The target is the FAD assembly factor SdhE from Rhodospirillales.

Target sequence: MAESLDIRRKRLKLLSHQRGMLETSLLLRAFAERFLPDLNADGLDRYEAVVDALDNDLMDWIVGKTPPPAHIDPGIIEIIKNIRNET

Starting antibody Fv, numbered sequentially along each chain: VH: QVQLVESGPEMRKPGESLKISCKTSGYNLKYFYSAWVRQLPGKGLQWMGIIYAGEGDIRYHPSVQGHVTMSTDSSLTTAYLQWSSLKASDTGIYYCARGLPPGFKIQRFESWGQGTLVTVSS VL: DIQLTQSPDSLAVSLGERATINCKSSQSLLSSDNGKNRLAWYQHKSGQPPKLLFFWASSRASGVSDRFSGSGSGTDFTLTIDNLQAEDVALYYCQHAGADYTNFGQGTKLEIK

Predicted starting complex, target first:
Amino acid sequence: MAESLDIRRKRLKLLSHQRGMLETSLLLRAFAERFLPDLNADGLDRYEAVVDALDNDLMDWIVGKTPPPAHIDPGIIEIIKNIRNET
Amino acid sequence: QVQLVESGPEMRKPGESLKISCKTSGYNLKYFYSAWVRQLPGKGLQWMGIIYAGEGDIRYHPSVQGHVTMSTDSSLTTAYLQWSSLKASDTGIYYCARGLPPGFKIQRFESWGQGTLVTVSS
Amino acid sequence: DIQLTQSPDSLAVSLGERATINCKSSQSLLSSDNGKNRLAWYQHKSGQPPKLLFFWASSRASGVSDRFSGSGSGTDFTLTIDNLQAEDVALYYCQHAGADYTNFGQGTKLEIK
């Protein structure tokens, strides 16, 4: 399905806010507010993979318990870690 | 904590070579663009270029193209700015900065090194 | 090539008052695909590295006092500092934050009157 970048950003912004775990919801919300509008199509592919991850896996990557797998962009994870350390 | 630590002040004569460094910590250099920004005497900030070591993406401002070389070490912890032949007009302060990963439309610089003073005079 | 022109080049403002710095772009910085202006503001204090103040013209960077505000769209942008403090003495720069090429304004020097 050919989704416009604008519509895709709006969808991913919504999904970033609506997580089951409070901490991942707060972190992805902060990422979306600061960076989501800047992502091109490739960047949106990379971020969507993060949004699709299970909350427990995402937290394990963010706290450094396990490294992110190959399909998860480590640059986005490092930005989220930096956001967490700011708060 | 994201941190960029640059090498110390340098004094050189015109025609000499120089390589200055920017050591990074609190993040993995290979996942981010690194930028060099300079301030020449009496001038404002000037973006010199960016480098992404993961894919060999290097872009220079036209005013420094062919005059400087940006690189990273093999361990991907240090970014370098290098001159093979310095000019007196290279005197200034040189900052490294962390850019954003690939897949971003813009570059903005939230984290900076402390600056390296380079003085080139006879 | 996008040119950024700041005004004034220098200003002096009394403690507690408002400082206003303008940035004009030779081309619109408003991005059609996300509706954001590709403009950032930096503070550069003597002896320190530059510090990001705003991105997208009006979005506050981490650790920036709420006395600062960024505004404007298209080609005209403003940085405003309310209740000016001694620690605000610095050079201020706007930047067009393009992916392939970026540039800074010539800078504005802010001093206490």

Every structure and outcome here is a computer prediction, and none has been measured at the bench.

## Heavy G54R

As for heavy G54R, the binder is predicted to end up binding better. The glycine, in CDR-H2, has no steady contact with the target. The arginine just grazes target P74, while heavy K105 stops packing against target N40. That hardly explains the gain, but we carry the swap forward.

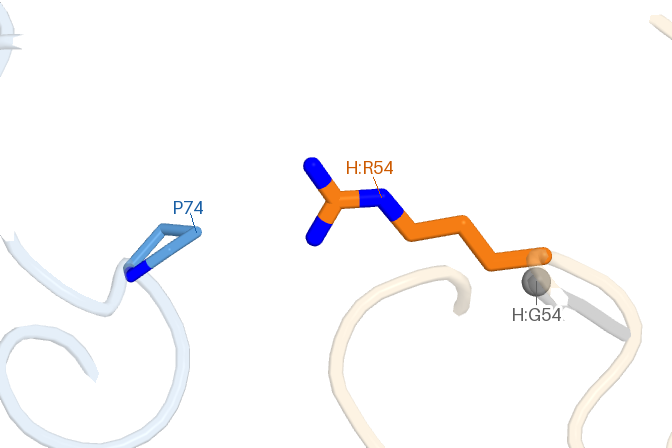
Heavy G54R beside target P74, with the old side chain gray, the new one orange and the target's residues blue. Dashes in these pictures mark polar contacts in a single prediction; some don't hold up in repeat predictions, and the text doesn't count them.

## Heavy R108K

The heavy R108K mutant shows better predicted binding. In CDR-H3, the arginine makes a salt bridge with target D38 and a hydrogen bond to the backbone of target R34. The lysine holds neither.

So why the gain? Perhaps it comes from elsewhere: heavy R54 settles against target P74, and heavy E55 and P102 engage target R46, although contacts with target G75, I79 and N82 are lost. The best design so far now carries heavy G54R/R108K.

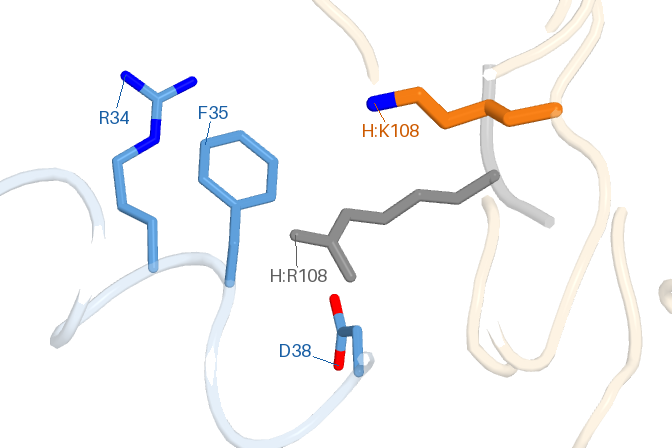
Heavy R108K with target R34, F35 and D38.

## Heavy G103F

Introduced into the binder, heavy G103F gives a predicted affinity that is about the same. This CDR-H3 glycine makes a backbone-to-backbone hydrogen bond with target N40. Phenylalanine keeps it and lays its ring against target L39, D42, G43, R46, D73 and I76. But the pose shifts, and heavy E55 loses its salt bridge to target R46, so gains and losses may cancel. We keep the glycine.

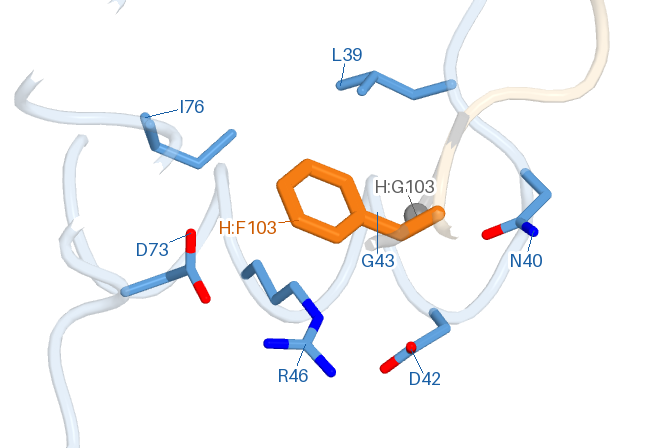
Heavy G103F among target L39, N40, D42, G43, R46, D73 and I76.

## Light D33F

Carrying light D33F, the binder is predicted to interact far more weakly than the best design so far. The aspartate, in CDR-L1, forms a salt bridge with target R9, which an uncharged ring cannot do. That loss is a plausible cause, but the mutant cannot be placed on the target with confidence, so we cannot say what the ring touches. The aspartate stays.

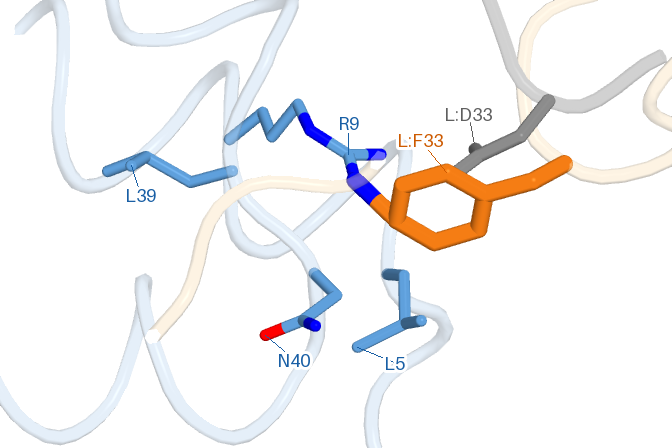
Light D33F with target L5, R9, L39 and N40.

## Heavy G103S

With heavy G103S, the binder ends up binding far worse in the prediction. Serine keeps glycine's backbone hydrogen bond to target N40 and adds nothing. The pose shifts: the start of the heavy chain picks up target E78 and N82, while heavy R54 and E55 lose target P74 and R46. Perhaps a side chain here disturbs the fit, and serine lacks the packing with which phenylalanine compensates. We leave it behind.

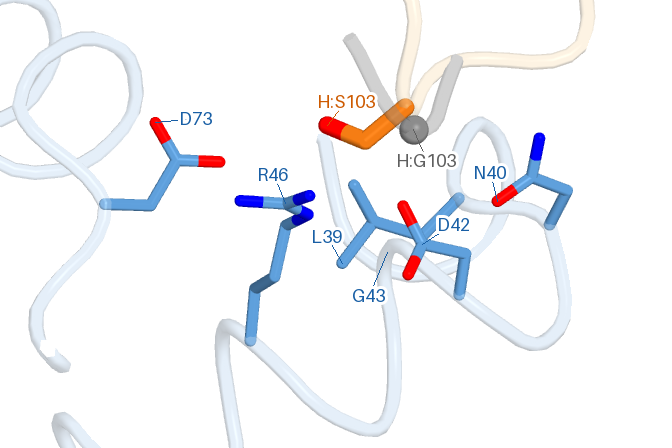
Heavy G103S near target L39, N40, D42, G43, R46 and D73.

## Heavy F104Y

The heavy F104Y mutant shows much poorer predicted binding. This CDR-H3 phenylalanine rests against target F35, D38, L39 and I79, a largely hydrophobic patch. Tyrosine gains a hydrogen bond from its backbone to target N40 but loses I79. The only chemical difference is a hydroxyl, so the likely lesson is that this patch has little room for a polar tip. Phenylalanine stays.

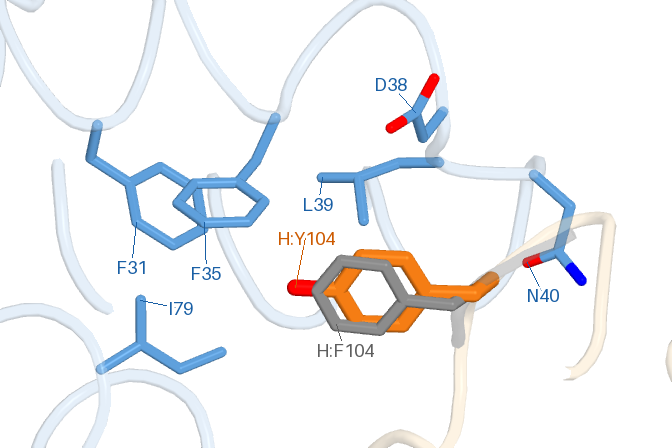
Heavy F104Y with target F31, F35, D38, L39, N40 and I79.

## Light K36R

Placed in CDR-L1, light K36R leaves the predicted affinity essentially conserved. Lysine makes a salt bridge with target D38, and arginine makes the same one. Either positive side chain seems to serve, and the best design so far keeps its lysine.

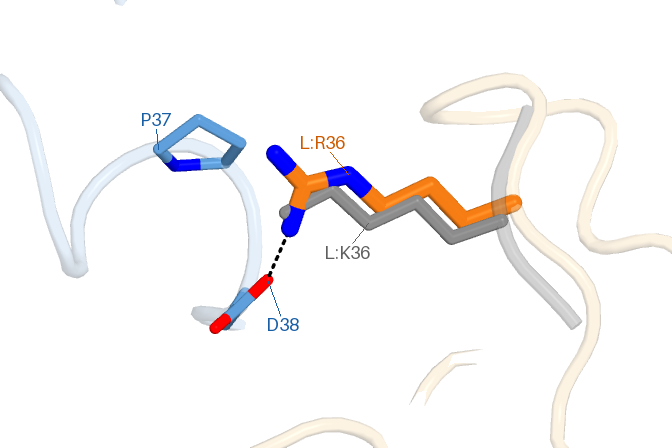
Light K36R beside target P37 and D38.

## Heavy K105S

Carrying heavy K105S, the binder forms a modelled interaction that roughly matches that of the best design so far. The CDR-H3 lysine lies along target D38, L39 and N40 and hydrogen-bonds to the backbone of target P37, but it also sits near the like charge of target R9.

Serine gives up those contacts in a shifted pose, yet keeps the backbone-to-backbone bond with target D38 and adds its own bond to that backbone. Relief from repulsion may offset the lost packing. We do not adopt it.

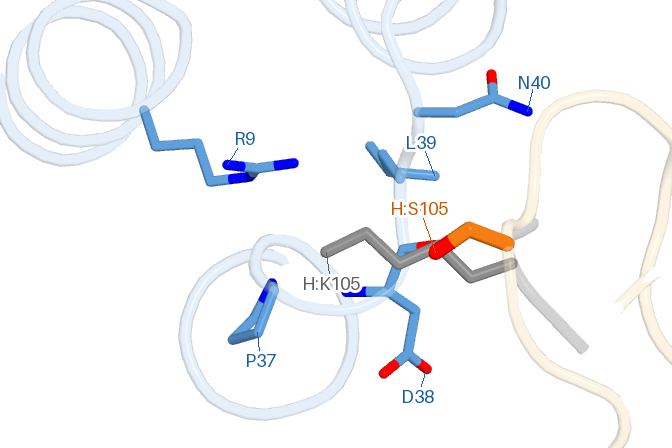
Heavy K105S with target R9, P37, D38, L39 and N40.

## Light D33Q

As for light D33Q, the binder is expected to bind worse. Glutamine is polar but neutral, and in place of the salt bridge to target R9 it only brushes target L5 and R9. Heavy R54 gains a hydrogen bond to the backbone of target A70, apparently too little to compensate. Together with the phenylalanine mutant, this suggests that the negative charge matters, and we keep it.

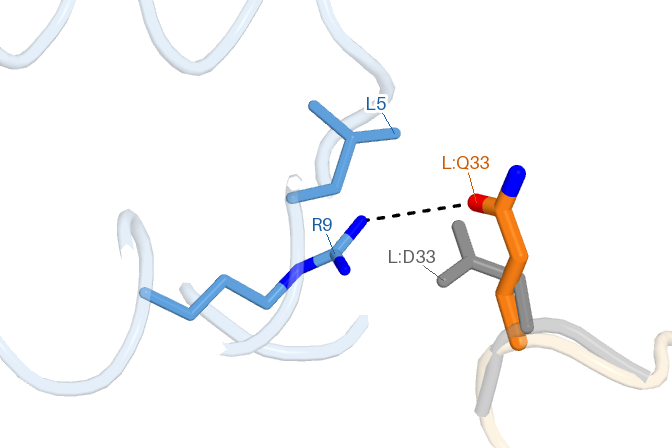
Light D33Q beside target L5 and R9.

## Heavy P102L

The heavy P102L mutant shows far poorer computed binding. Proline and leucine both pack against target R46, so the local contact explains little. Elsewhere, contacts with target F35, I79 and N82 appear, while heavy R54 loses target P74, and the salt bridges from heavy E55 and light K36 break. Proline restricts the backbone, and CDR-H3 may depend on that for its shape. It stays.

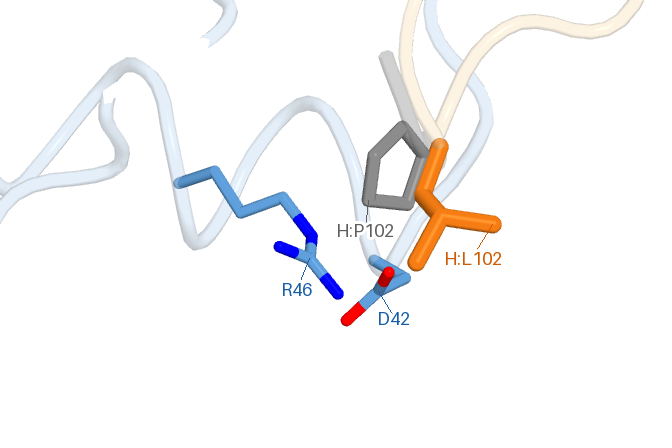
Heavy P102L with target D42 and R46.

## Heavy F32L

Introduced into CDR-H1, heavy F32L gives a predicted affinity that is compromised. Leucine packs against target E78, as phenylalanine does. The losses are farther off: heavy P102 leaves target R46, and light D33 and N34 lose their bonds to target R9 and P37. The larger ring may help seat the whole antibody, so we retain it.

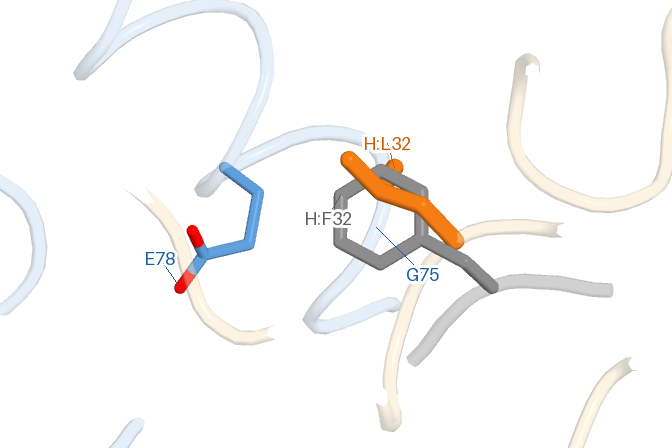
Heavy F32L with target G75 and E78.

## Heavy Y31H

Carrying heavy Y31H, the binder is predicted to hold the target about as well as the best design so far. Next door in CDR-H1, this tyrosine leans on target P74 and E78. Histidine still covers P74 and trades the packing on E78 for a hydrogen bond. Either polar ring seems acceptable, and tyrosine remains.

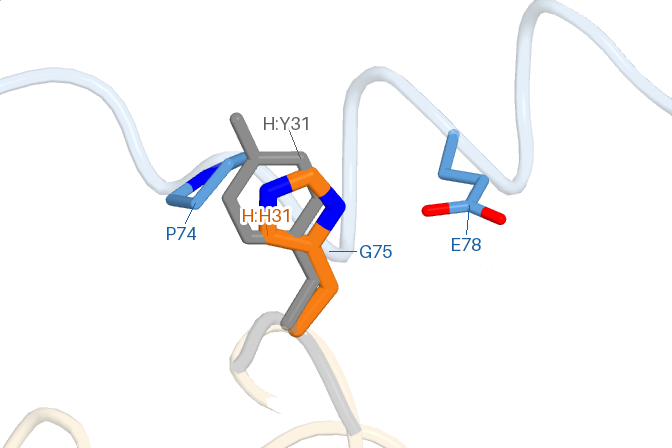
Heavy Y31H with target P74, G75 and E78.

## Heavy N28F/R54I/F104Y

With heavy N28F/R54I/F104Y, the binder ends up with far worse predicted binding. In CDR-H1, phenylalanine reaches target E78, where asparagine has no steady contact. Isoleucine at heavy 54 removes a like charge near target R46 but loses target P74. Tyrosine at heavy 104 again loses target I79, and the pose shifts.

That tyrosine is very costly alone, so it is our main suspect, and we cannot judge the other swaps separately. None is kept.

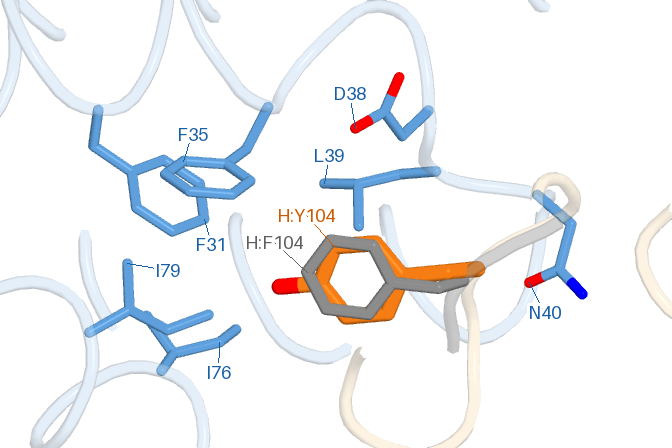
Heavy F104Y with target F31, F35, D38, L39, N40, I76 and I79.

## Heavy G103F/K108R and light K36R

The mutant combining heavy G103F/K108R with light K36R shows better predicted binding. Heavy F103 again spreads over target L39, D42, G43, R46, D73 and I76, and its backbone gains further hydrogen bonding to target N40. The restored heavy R108 recovers the salt bridge to target D38 and the bond to the backbone of target R34. Light R36 now packs against target P37 instead of pairing with D38.

The pose shifts, bringing back contacts with target G75, I79 and N82, while heavy R54 and E55 let go. Recall that heavy G103F and light K36R each change little alone, and that lysine earlier beats arginine at heavy 108. The gain therefore seems to belong to the combination, which becomes the best design so far.

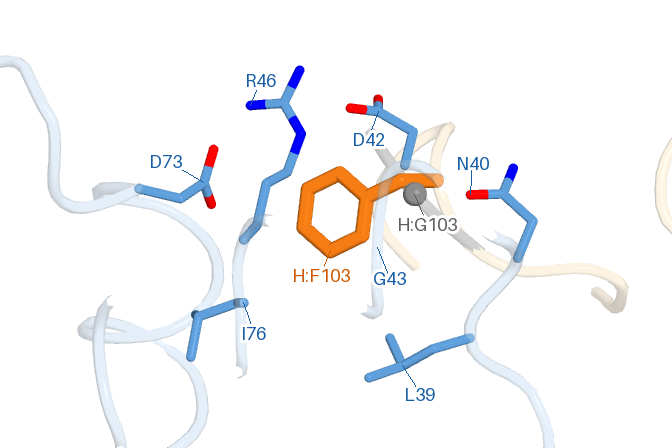
Heavy G103F among target L39, N40, D42, G43, R46, D73 and I76.

## Heavy N28R/P102Q/F103L

Introduced together, heavy N28R/P102Q/F103L lower the predicted affinity. Arginine packs against target E78, which asparagine only skims. Glutamine's backbone hydrogen-bonds to target N40, which proline scarcely reaches in this pose. Leucine keeps the backbone bonds to N40 and the packing on target G43, R46 and I76, but loses L39, D42 and D73. The smaller side chain, the missing proline or both could be responsible. We keep none of these swaps.

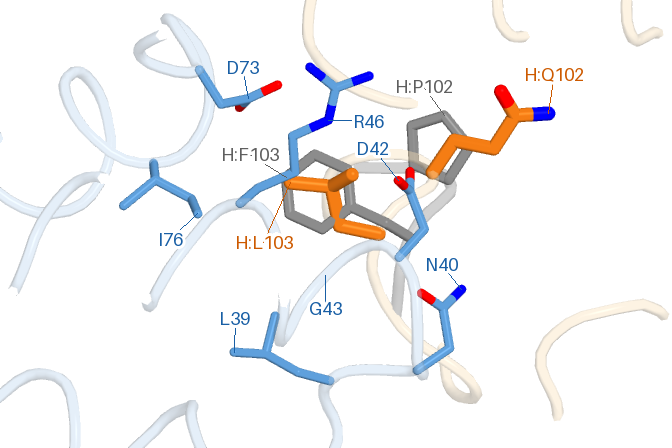
Heavy F103L and P102Q with target L39, N40, D42, G43, R46, D73 and I76.

## What SdhE wants from a binder

The best design overall carries heavy G54R/G103F and light K36R, with heavy 108 back at its original arginine. It is predicted to bind far better than the starting antibody, and its interface is modelled with confidence.

Final design: VH: QVQLVESGPEMRKPGESLKISCKTSGYNLKYFYSAWVRQLPGKGLQWMGIIYAREGDIRYHPSVQGHVTMSTDSSLTTAYLQWSSLKASDTGIYYCARGLPPFFKIQRFESWGQGTLVTVSS VL: DIQLTQSPDSLAVSLGERATINCKSSQSLLSSDNGRNRLAWYQHKSGQPPKLLFFWASSRASGVSDRFSGSGSGTDFTLTIDNLQAEDVALYYCQHAGADYTNFGQGTKLEIK

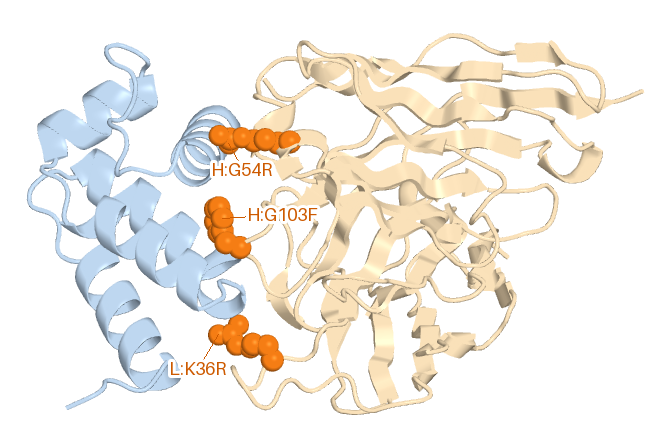
The whole final complex, with the target pale blue, the binder pale orange and the side chains that differ from the start as orange spheres.

The predictions favor a CDR-H3 that hydrogen-bonds backbone to backbone with target D38 and N40, and sets phenylalanine at heavy 104 against target F35, L39 and I79. They favor proline at heavy 102. At heavy 103 they accept glycine or a phenylalanine reaching target R46 and I76, with the ring coming out ahead only alongside arginines at heavy 108 and light 36.

Around that core, they favor aspartate at light 33 facing target R9, and phenylalanine at heavy 32 against target E78 and I79. Arginine is preferred to glycine at heavy 54, though it has no steady contact in the final pose. Heavy R98, heavy E110 and light W56 hold target N82, R34 and D38 respectively, but these go untested. Heavy 31, heavy 105 and light 36 each tolerate the substitute tried.

What the predictions disfavor is a hydroxyl on the ring at heavy 104, serine at heavy 103, leucine at heavy 32 or 102, and a neutral side chain at light 33.